The target was a DUF1573 domain-containing protein from Bacteroides.

Target sequence: MNDMNLNGPLLYSIFLWLFVSVTSCSHRTSQNQENNVFTAQVTFNDSIHDFGTFSSDNPTQKYIFFFMNRSNVPAVILNVTPSCRCISTEYTREVVLPGKSGKVEVTFDGTKSAVGYFDKSVQIRMNSPHTYTLNIKGHME

Starting minibinder: DVVEELMEEMKEIIKEVFLELGYTEEEFDEYWEEFMKRYGDEFKKRFKKAYDEGDSVELARILGRMYKAVEEIANQ

Here is the predicted structure of the unmutated complex.
């Protein structure tokens, strides 16, 4: 972790003699202290799903995105926001322990969308400074 | 007081989500004030207990419950 995180001046040993003089090790952060209370980090197995081509006679398409809590801090999903009313979501409401997995199920409702190509997103906000973005795309005909 | 400082950090996390969703700071402040009036004492007690016990799972659960309570107030 970290350590290409050339974020700041004050990092410890980011480098030996390579440029130790320049980047102080105060830890580049602009003072990440506010984020130290309990900041989780997750990894999604994938973040883009292509439904391919499908008929408007069968307009509902579903996909489940899985994530794993890669941090030592329990994770909780606070908010999930789709980019379109044509998308609904179901997701893990419980706290996800370190090393455990959760999910976000995305449903595209083609009856609320025009035929043709689509490319839509879903934003996931957790106890993390990072907002996670998932994408779904396809071609309804 | 460490509990108050941590409560303020939770507030900022929740506030940032509301601002990204399009609420103004004034709207959020109003909802937060109502949340604190209705539930503040109970959440502070539960938060202090979880913090004193090192129960990071409960801390995360409390944050999630706080977010939902503020969201419900906003939707009333």
């Amino acid at each position: 972790m970290n350590d290409m995180n050339l974020n700041g001046p004050l990092l410890y040993s980011i480098f030996l003699w390579l440029f130790v003089s320049v980047t102080s090790c105060s830890h580049r952060t602009s003072q990440n202290q506010e984020n130290n209370v309990f900041t989780a980090q997750v990894t999604f197995n994938d973040s883009i799903h292509d439904f391919g081509t499908f008929s408007s006679d069968n307009p509902t398409q579903k996909y489940i995105f899985f994530f794993m809590n890669r941090s030592n801090v329990p994770a909780v999903i606070l908010n999930v926001t789709p980019s379109c009313r044509c998308i609904s979501t179901e997701y893990t409401r419980e706290v996800v322990l370190p090393g455990k997995s959760g999910k976000v199920e995305v449903t595209f409702d083609g009856t609320k969308s025009a035929v043709g190509y689509f490319d839509k997103s879903v934003q996931i906000r957790m106890n993390s400074p990072h907002t996670y973005t998932l994408n779904i795309k396809g071609h309804m005909e | 007081d460490v509990v108050e400082e941590l409560m303020e950090e939770m507030k900022e996390i929740i506030k940032e989500v509301f601002l990204e969703l399009g609420y103004t700071e004034e709207e959020f402040d109003e909802y937060w004030e109502e949340f604190m009036k209705r539930y503040g004492d109970e959440f502070k007690k539960r938060f202090k207990k979880a913090y004193d016990e090192g129960d990071s799972v409960e801390l995360a659960r409390i944050l999630g419950r706080m977010y939902k309570a503020v969201e419900e107030i906003a939707n009333q």

Every structure and every effect on binding described here was computed rather than measured.

The first step combined E9L and Y67A, and predicted binding became far weaker. Glu9, on the binder's first helix, had no lasting contact with the target, while Tyr67, on the third, lay against target Leu78 and Asn79 and hydrogen-bonded to the latter. The variant could not be placed reliably. Losing the aromatic ring was a plausible cause, but the two edits could not be judged separately.

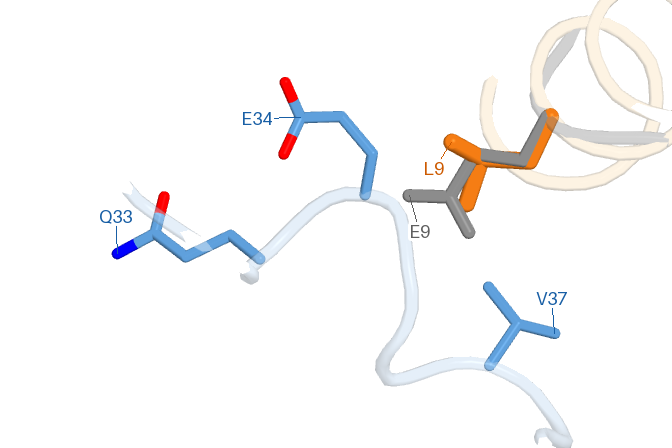
The E9L site, with the variant laid onto the parent's pose, shows the old side chain in gray, the new one in orange, and target Gln33, Glu34 and Val37 in blue. In every panel, a dashed line is a polar contact in that particular model; the text counts only contacts that most of the models share.

Back on the starting design, A60M left predicted affinity about the same. Ala60, on the third helix, touched target Pro74 and Val95. Methionine kept both and also reached target Phe38 and Asn127. There was apparently room for a long, flexible side chain, but the added contacts brought no clear benefit, and alanine stayed.

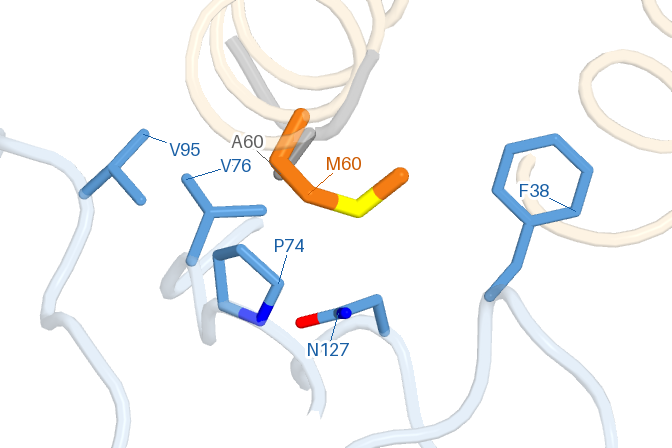
A60M is shown with target Phe38, Pro74, Val76, Val95 and Asn127.

With L21Y, the modelled interaction got much weaker. Leu21, on the first helix, had rested against target Asn79 and Thr81, and with tyrosine no dependable binding arrangement emerged. The longer, rigid ring may have been the wrong shape for the space leucine occupied.

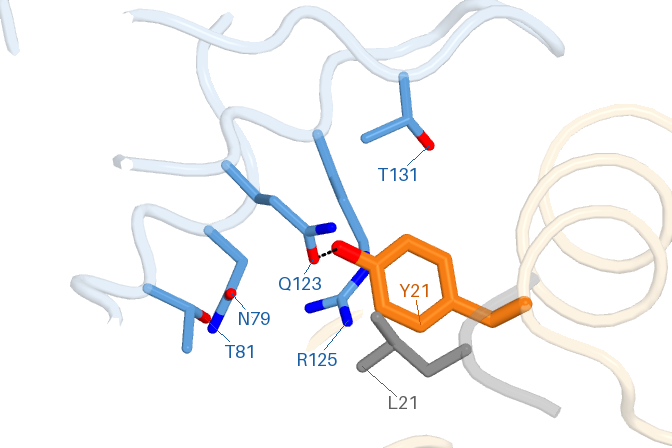
L21Y is shown with target Asn79, Thr81, Gln123, Arg125 and Thr131.

The next step paired E9Q with M10A, and predicted affinity rose. Both positions lay on the first helix. Met10 had leaned on target Phe38, which alanine only grazed, while the new Gln9 settled against that ring and the binder shifted on the target. A neutral amide may have suited the aromatic surface better than a carboxylate, or the smaller residue at position 10 may have allowed the shift. Neither edit was isolated, and both went into the new parent, the design on which further edits were made.

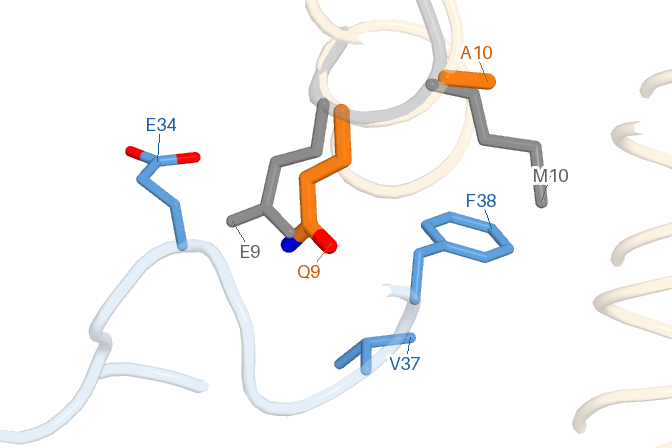
E9Q and M10A are shown with target Glu34, Val37 and Phe38, with the old binder laid onto the new pose.

E16K followed, and predicted binding was stronger. Glu16, on the first helix, had lacked a steady partner. Lysine lay against target Pro129 and hydrogen-bonded to its backbone. That probably explained the gain, since a lysine amine can donate a hydrogen bond to a backbone carbonyl and a charged glutamate cannot. Lys16 joined the parent.

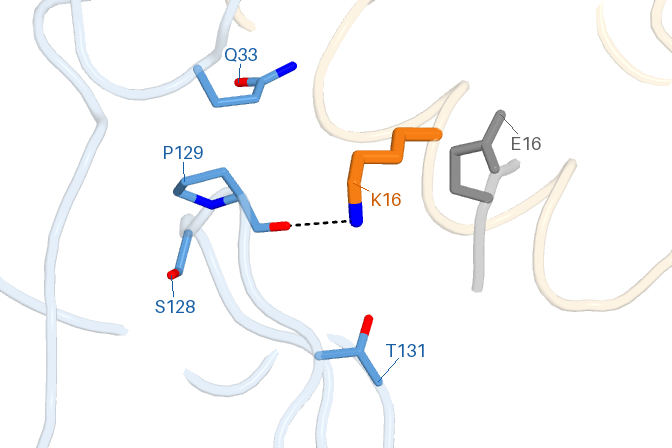
E16K is shown with target Gln33, Ser128, Pro129 and Thr131.

When V17M and R61Y came together, predicted affinity fell sharply. Val17, on the first helix, had nestled against target Asn79 and Arg125, whereas Arg61, on the third, only brushed target Val95. The variant had no trustworthy placement. Methionine might have crowded a snug site, but the exchange of a charged residue for a ring at position 61 could also have been responsible.

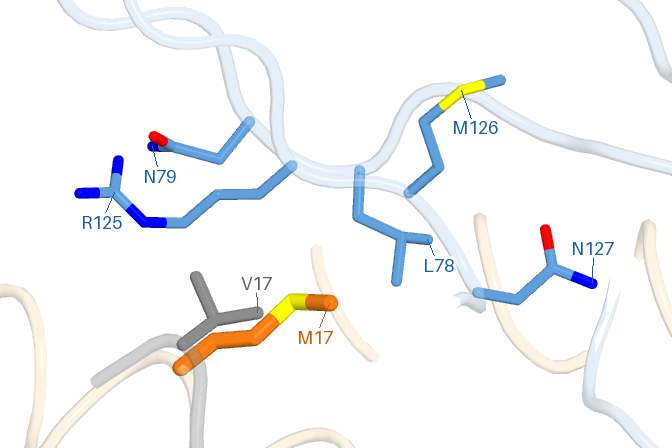
V17M is shown with target Leu78, Asn79, Arg125, Met126 and Asn127.

A step with E5L and E20H, both on the first helix, made the modelled interaction far weaker. Glu5 had no regular target contact, but Glu20 had formed a salt bridge with target Arg125 and a hydrogen bond with target Thr131. A mostly neutral histidine would be a poor replacement in that charge pair. This remained an inference, because two residues changed and the resulting complex was uncertain.

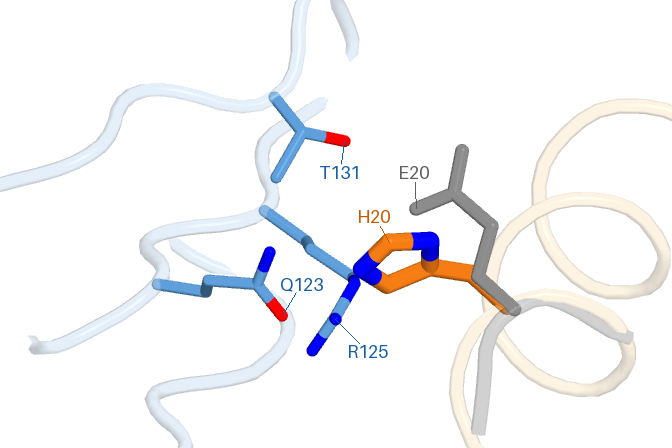
E20H is shown with target Gln123, Arg125 and Thr131, with the variant laid onto the parent's pose.

Next came L6F with L21W, and predicted binding was much weaker. These first-helix leucines had touched separate parts of the target, Leu6 at Phe38 and Leu21 at Asn79. With both made aromatic, the binder found no convincing position. The result echoed L21Y, although Phe6 could have contributed as well.

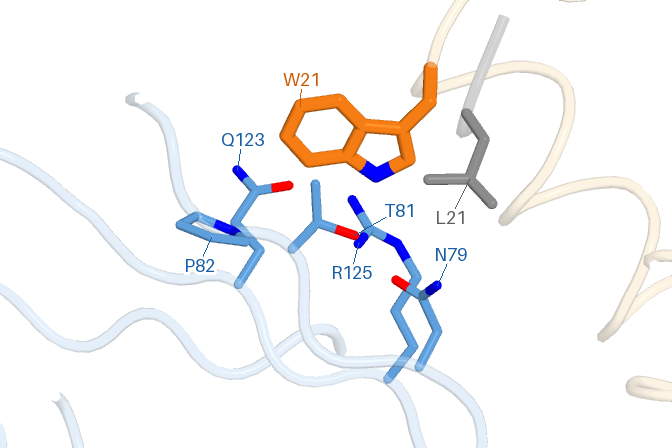
L21W is shown with target Asn79, Thr81, Pro82, Gln123 and Arg125.

The edit A60T sent predicted affinity steeply down on this parent. Ala60 had sat against target Pro74 and Val95, and the threonine variant gave no reliable complex to inspect. The contacts did not explain the loss, particularly as the larger methionine had been tolerated in the starting design.

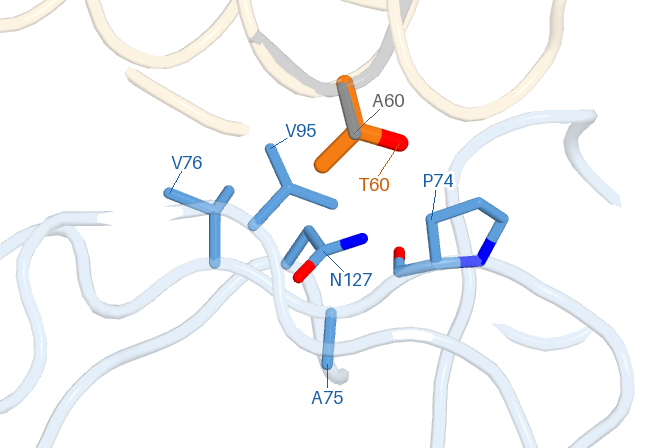
A60T is shown with target Pro74, Val76 and Val95, with the variant laid onto the parent's pose.

After L63V, the modelled interaction got weaker. Leu63, on the third helix, had spanned target Phe38 and Asn127. The shorter valine kept only Phe38, and although binder Leu59 now met that ring too, this apparently did not make up for the lost reach. The parent kept its leucine.

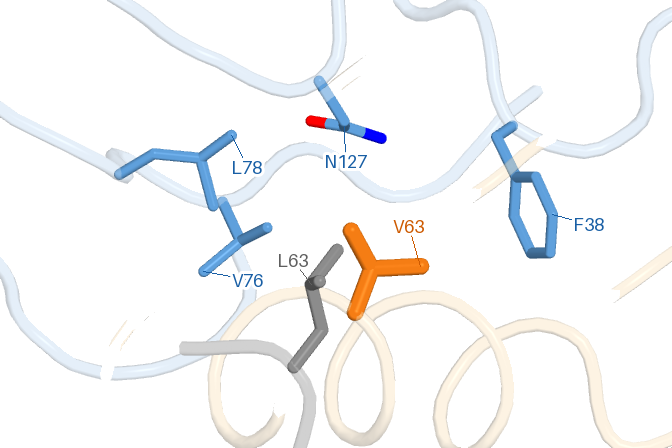
L63V is shown with target Phe38, Val76, Leu78 and Asn127.

Combining L21A with F47W made predicted binding far weaker. Leu21 had contacted target Asn79, and Phe47, on the binder's second helix, had contacted target Phe38. One edit removed packing surface and the other added bulk, so either might have disturbed the fit. No dependable structure emerged to tell them apart.

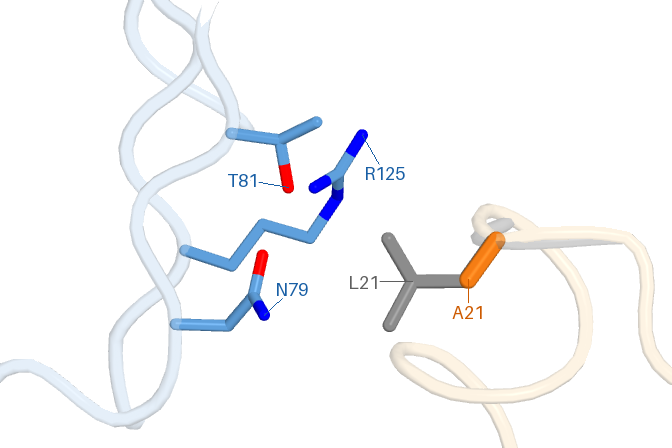
L21A is shown with target Asn79, Thr81 and Arg125, with the variant laid onto the parent's pose.

Then came L63F, and predicted affinity fell a long way. Phenylalanine retained target Phe38 and Asn127 and added target Leu78. Elsewhere, however, binder Lys16 lost its hydrogen bond to target Pro129, binder Tyr67 lost its bond to target Asn79, and binder Ile13 traded target Phe38 for Asn127. The larger ring seemed to gain local packing at the expense of the wider interface.

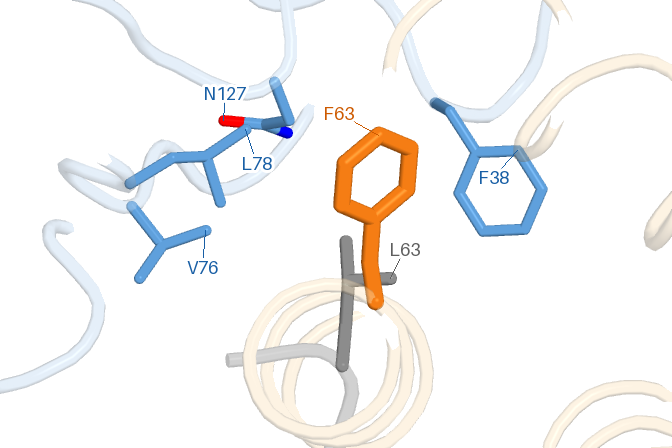
L63F is shown with target Phe38, Val76, Leu78 and Asn127.

With Q9T, the modelled interaction became much weaker. In the parent, Gln9 lay against target Asn36 and Phe38 and hydrogen-bonded to the backbone of target Val37. Threonine held only the Phe38 contact. Although also polar, it was probably too short to engage this target loop as glutamine had.

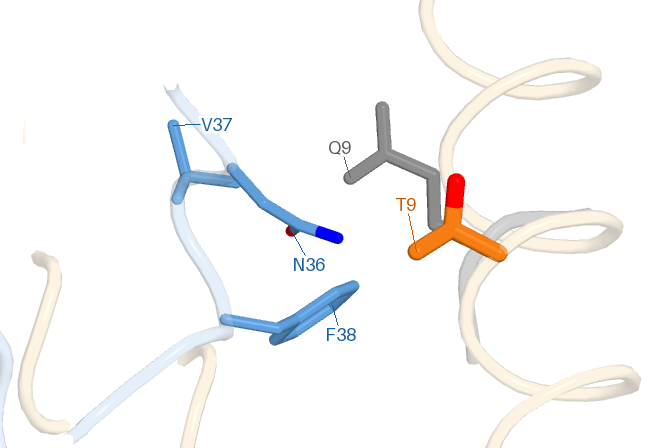
Q9T is shown with target Asn36, Val37 and Phe38.

L6K left predicted binding essentially unchanged. Leucine's contact with target Phe38 gave way to a hydrogen bond from lysine to the backbone of target Asn35, while binder Ala10 came to rest on Phe38. The gains and the loss appeared to cancel, and the edit was not kept.

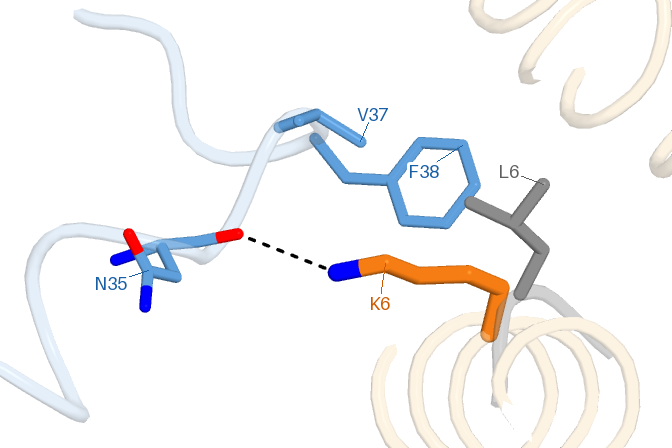
L6K is shown with target Asn35, Val37 and Phe38.

The following step made E20D, and predicted affinity rose. Aspartate preserved the salt bridge to target Arg125 and the hydrogen bond to target Thr131, and it also pressed against the arginine. Along the same helix, Ala10 gained contact with target Phe38, and Ile13 with target Asn127. Carrying the same charge on a shorter side chain may have let the helix sit closer. Asp20 entered the parent.

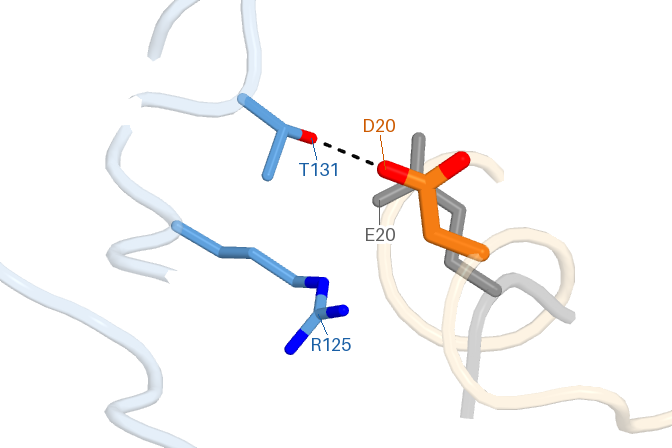
E20D is shown with target Arg125 and Thr131.

On that parent, Y67F made little difference to the modelled interaction. Phenylalanine still lay against target Leu78 and Asn79 but lacked the hydroxyl for the hydrogen bond to Asn79. Meanwhile, binder Glu12 gained a hydrogen bond to target Asn36. The ring seemed to matter more than the hydroxyl, though the new bond may have offset a loss. Tyrosine was retained.

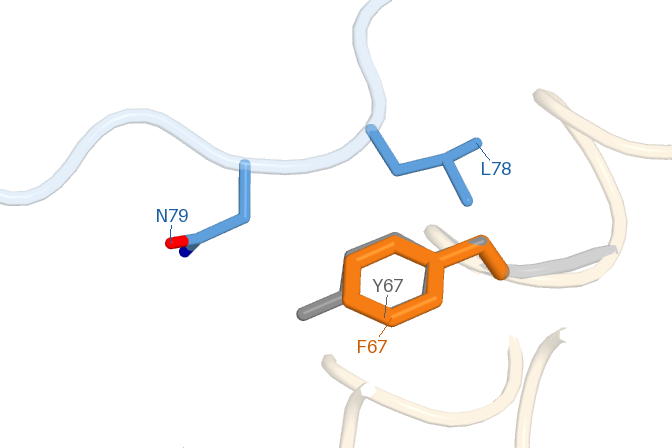
Y67F is shown with target Leu78 and Asn79, with the old binder laid onto the new pose.

L63A made predicted binding far weaker. Where leucine had met target Phe38 and Asn127, alanine merely skimmed target Leu78. Taken with valine and phenylalanine, this suggested a site that needed filling but accepted only a narrow range of size and shape.

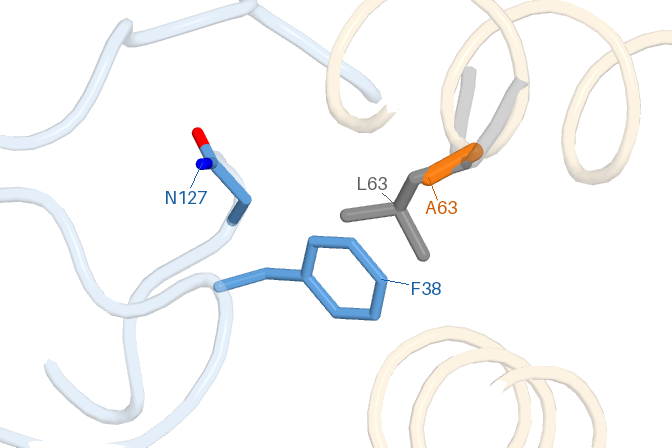
L63A is shown with target Phe38 and Asn127.

With D20A, predicted affinity fell heavily. Alanine still touched target Arg125, but the salt bridge and the hydrogen bond to target Thr131 were gone, and binder Ile13 lost target Asn127. This single edit suggested that the value of position 20 lay largely in its carboxylate.

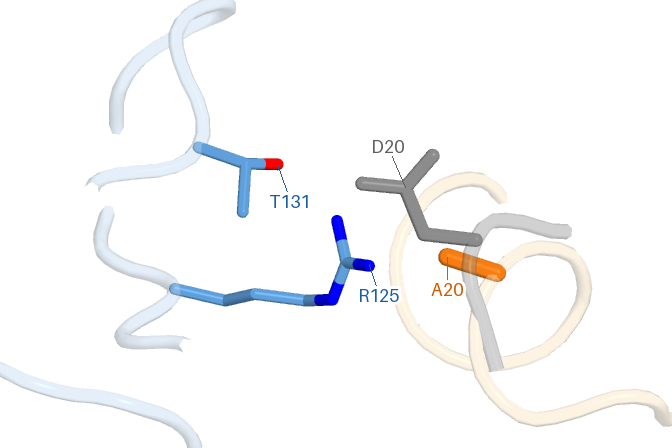
D20A is shown with target Arg125 and Thr131.

A60T was then tried on the parent carrying Asp20, and the modelled interaction got stronger. Threonine kept alanine's contacts with target Pro74 and Val95 and added target Val76, while binder Ile13 let go of target Phe38. Its branched side chain plausibly filled this nonpolar patch more fully, and the edit was kept. Yet the same edit had fared very badly on a parent that differed only in having Glu20. Aspartate may have seated the binder in a way that accommodated threonine, though the contacts did not establish how.

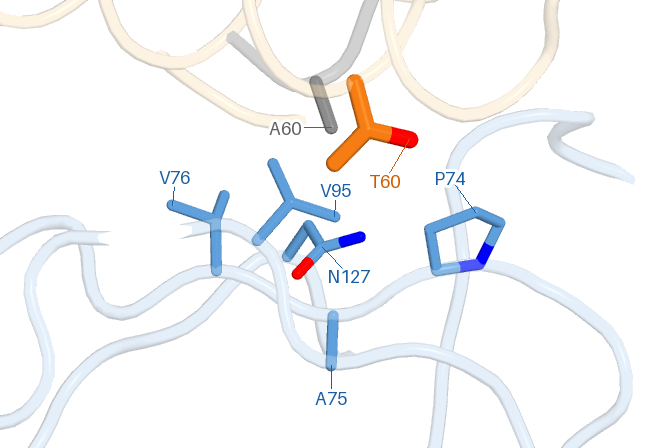
A60T is shown with target Pro74, Ala75, Val76, Val95 and Asn127.

That step gave the best design overall, which carried E9Q, M10A, E16K, E20D and A60T. Its predicted binding was far stronger than that of the starting design, and its interface was modelled with confidence.

Final minibinder: DVVEELMEQAKEIIKKVFLDLGYTEEEFDEYWEEFMKRYGDEFKKRFKKAYDEGDSVELTRILGRMYKAVEEIANQ

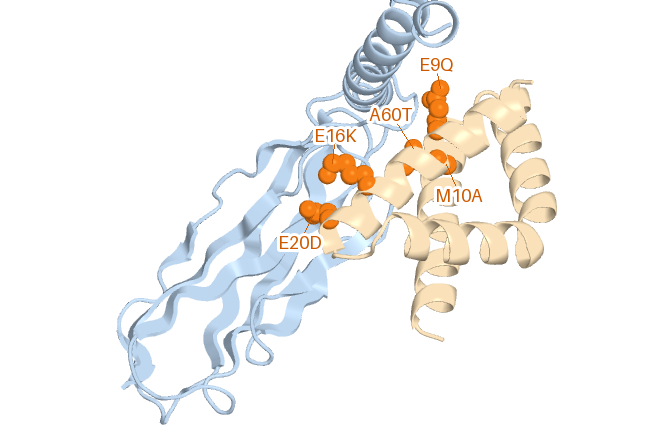
The whole final complex is shown with the target in pale blue, the binder in pale orange, and the side chains that differ from the start as orange spheres.

So what did this target want from a binder? Along the first helix, the predictions favored polar side chains of suitable reach: glutamine at position 9 for the target loop from Asn36 to Phe38, lysine at 16 for the backbone of target Pro129, and an acid at 20, preferably aspartate, for target Arg125 and Thr131. Around target Phe38 they favored nonpolar packing from binder Leu6, Ala10, Phe47 and Leu63, although position 6 also accepted lysine. Near target Asn79 and Arg125, the favored designs kept Val17 and Leu21, and either tyrosine or phenylalanine at 67 served against target Leu78 and Asn79. Threonine at 60 suited target Pro74, Val76 and Val95, but only once Asp20 was present.

The predictions argued against removing the charge at binder position 20, shortening Gln9 to threonine, making Leu63 smaller or larger, and putting an aromatic ring at 21. Less certainly, since the edits came in pairs, they also disfavored alanine at 21 or 67 and extra bulk at 17 or 47. Added contacts alone did not ensure stronger predicted binding, and the worth of an edit could depend on the parent that received it.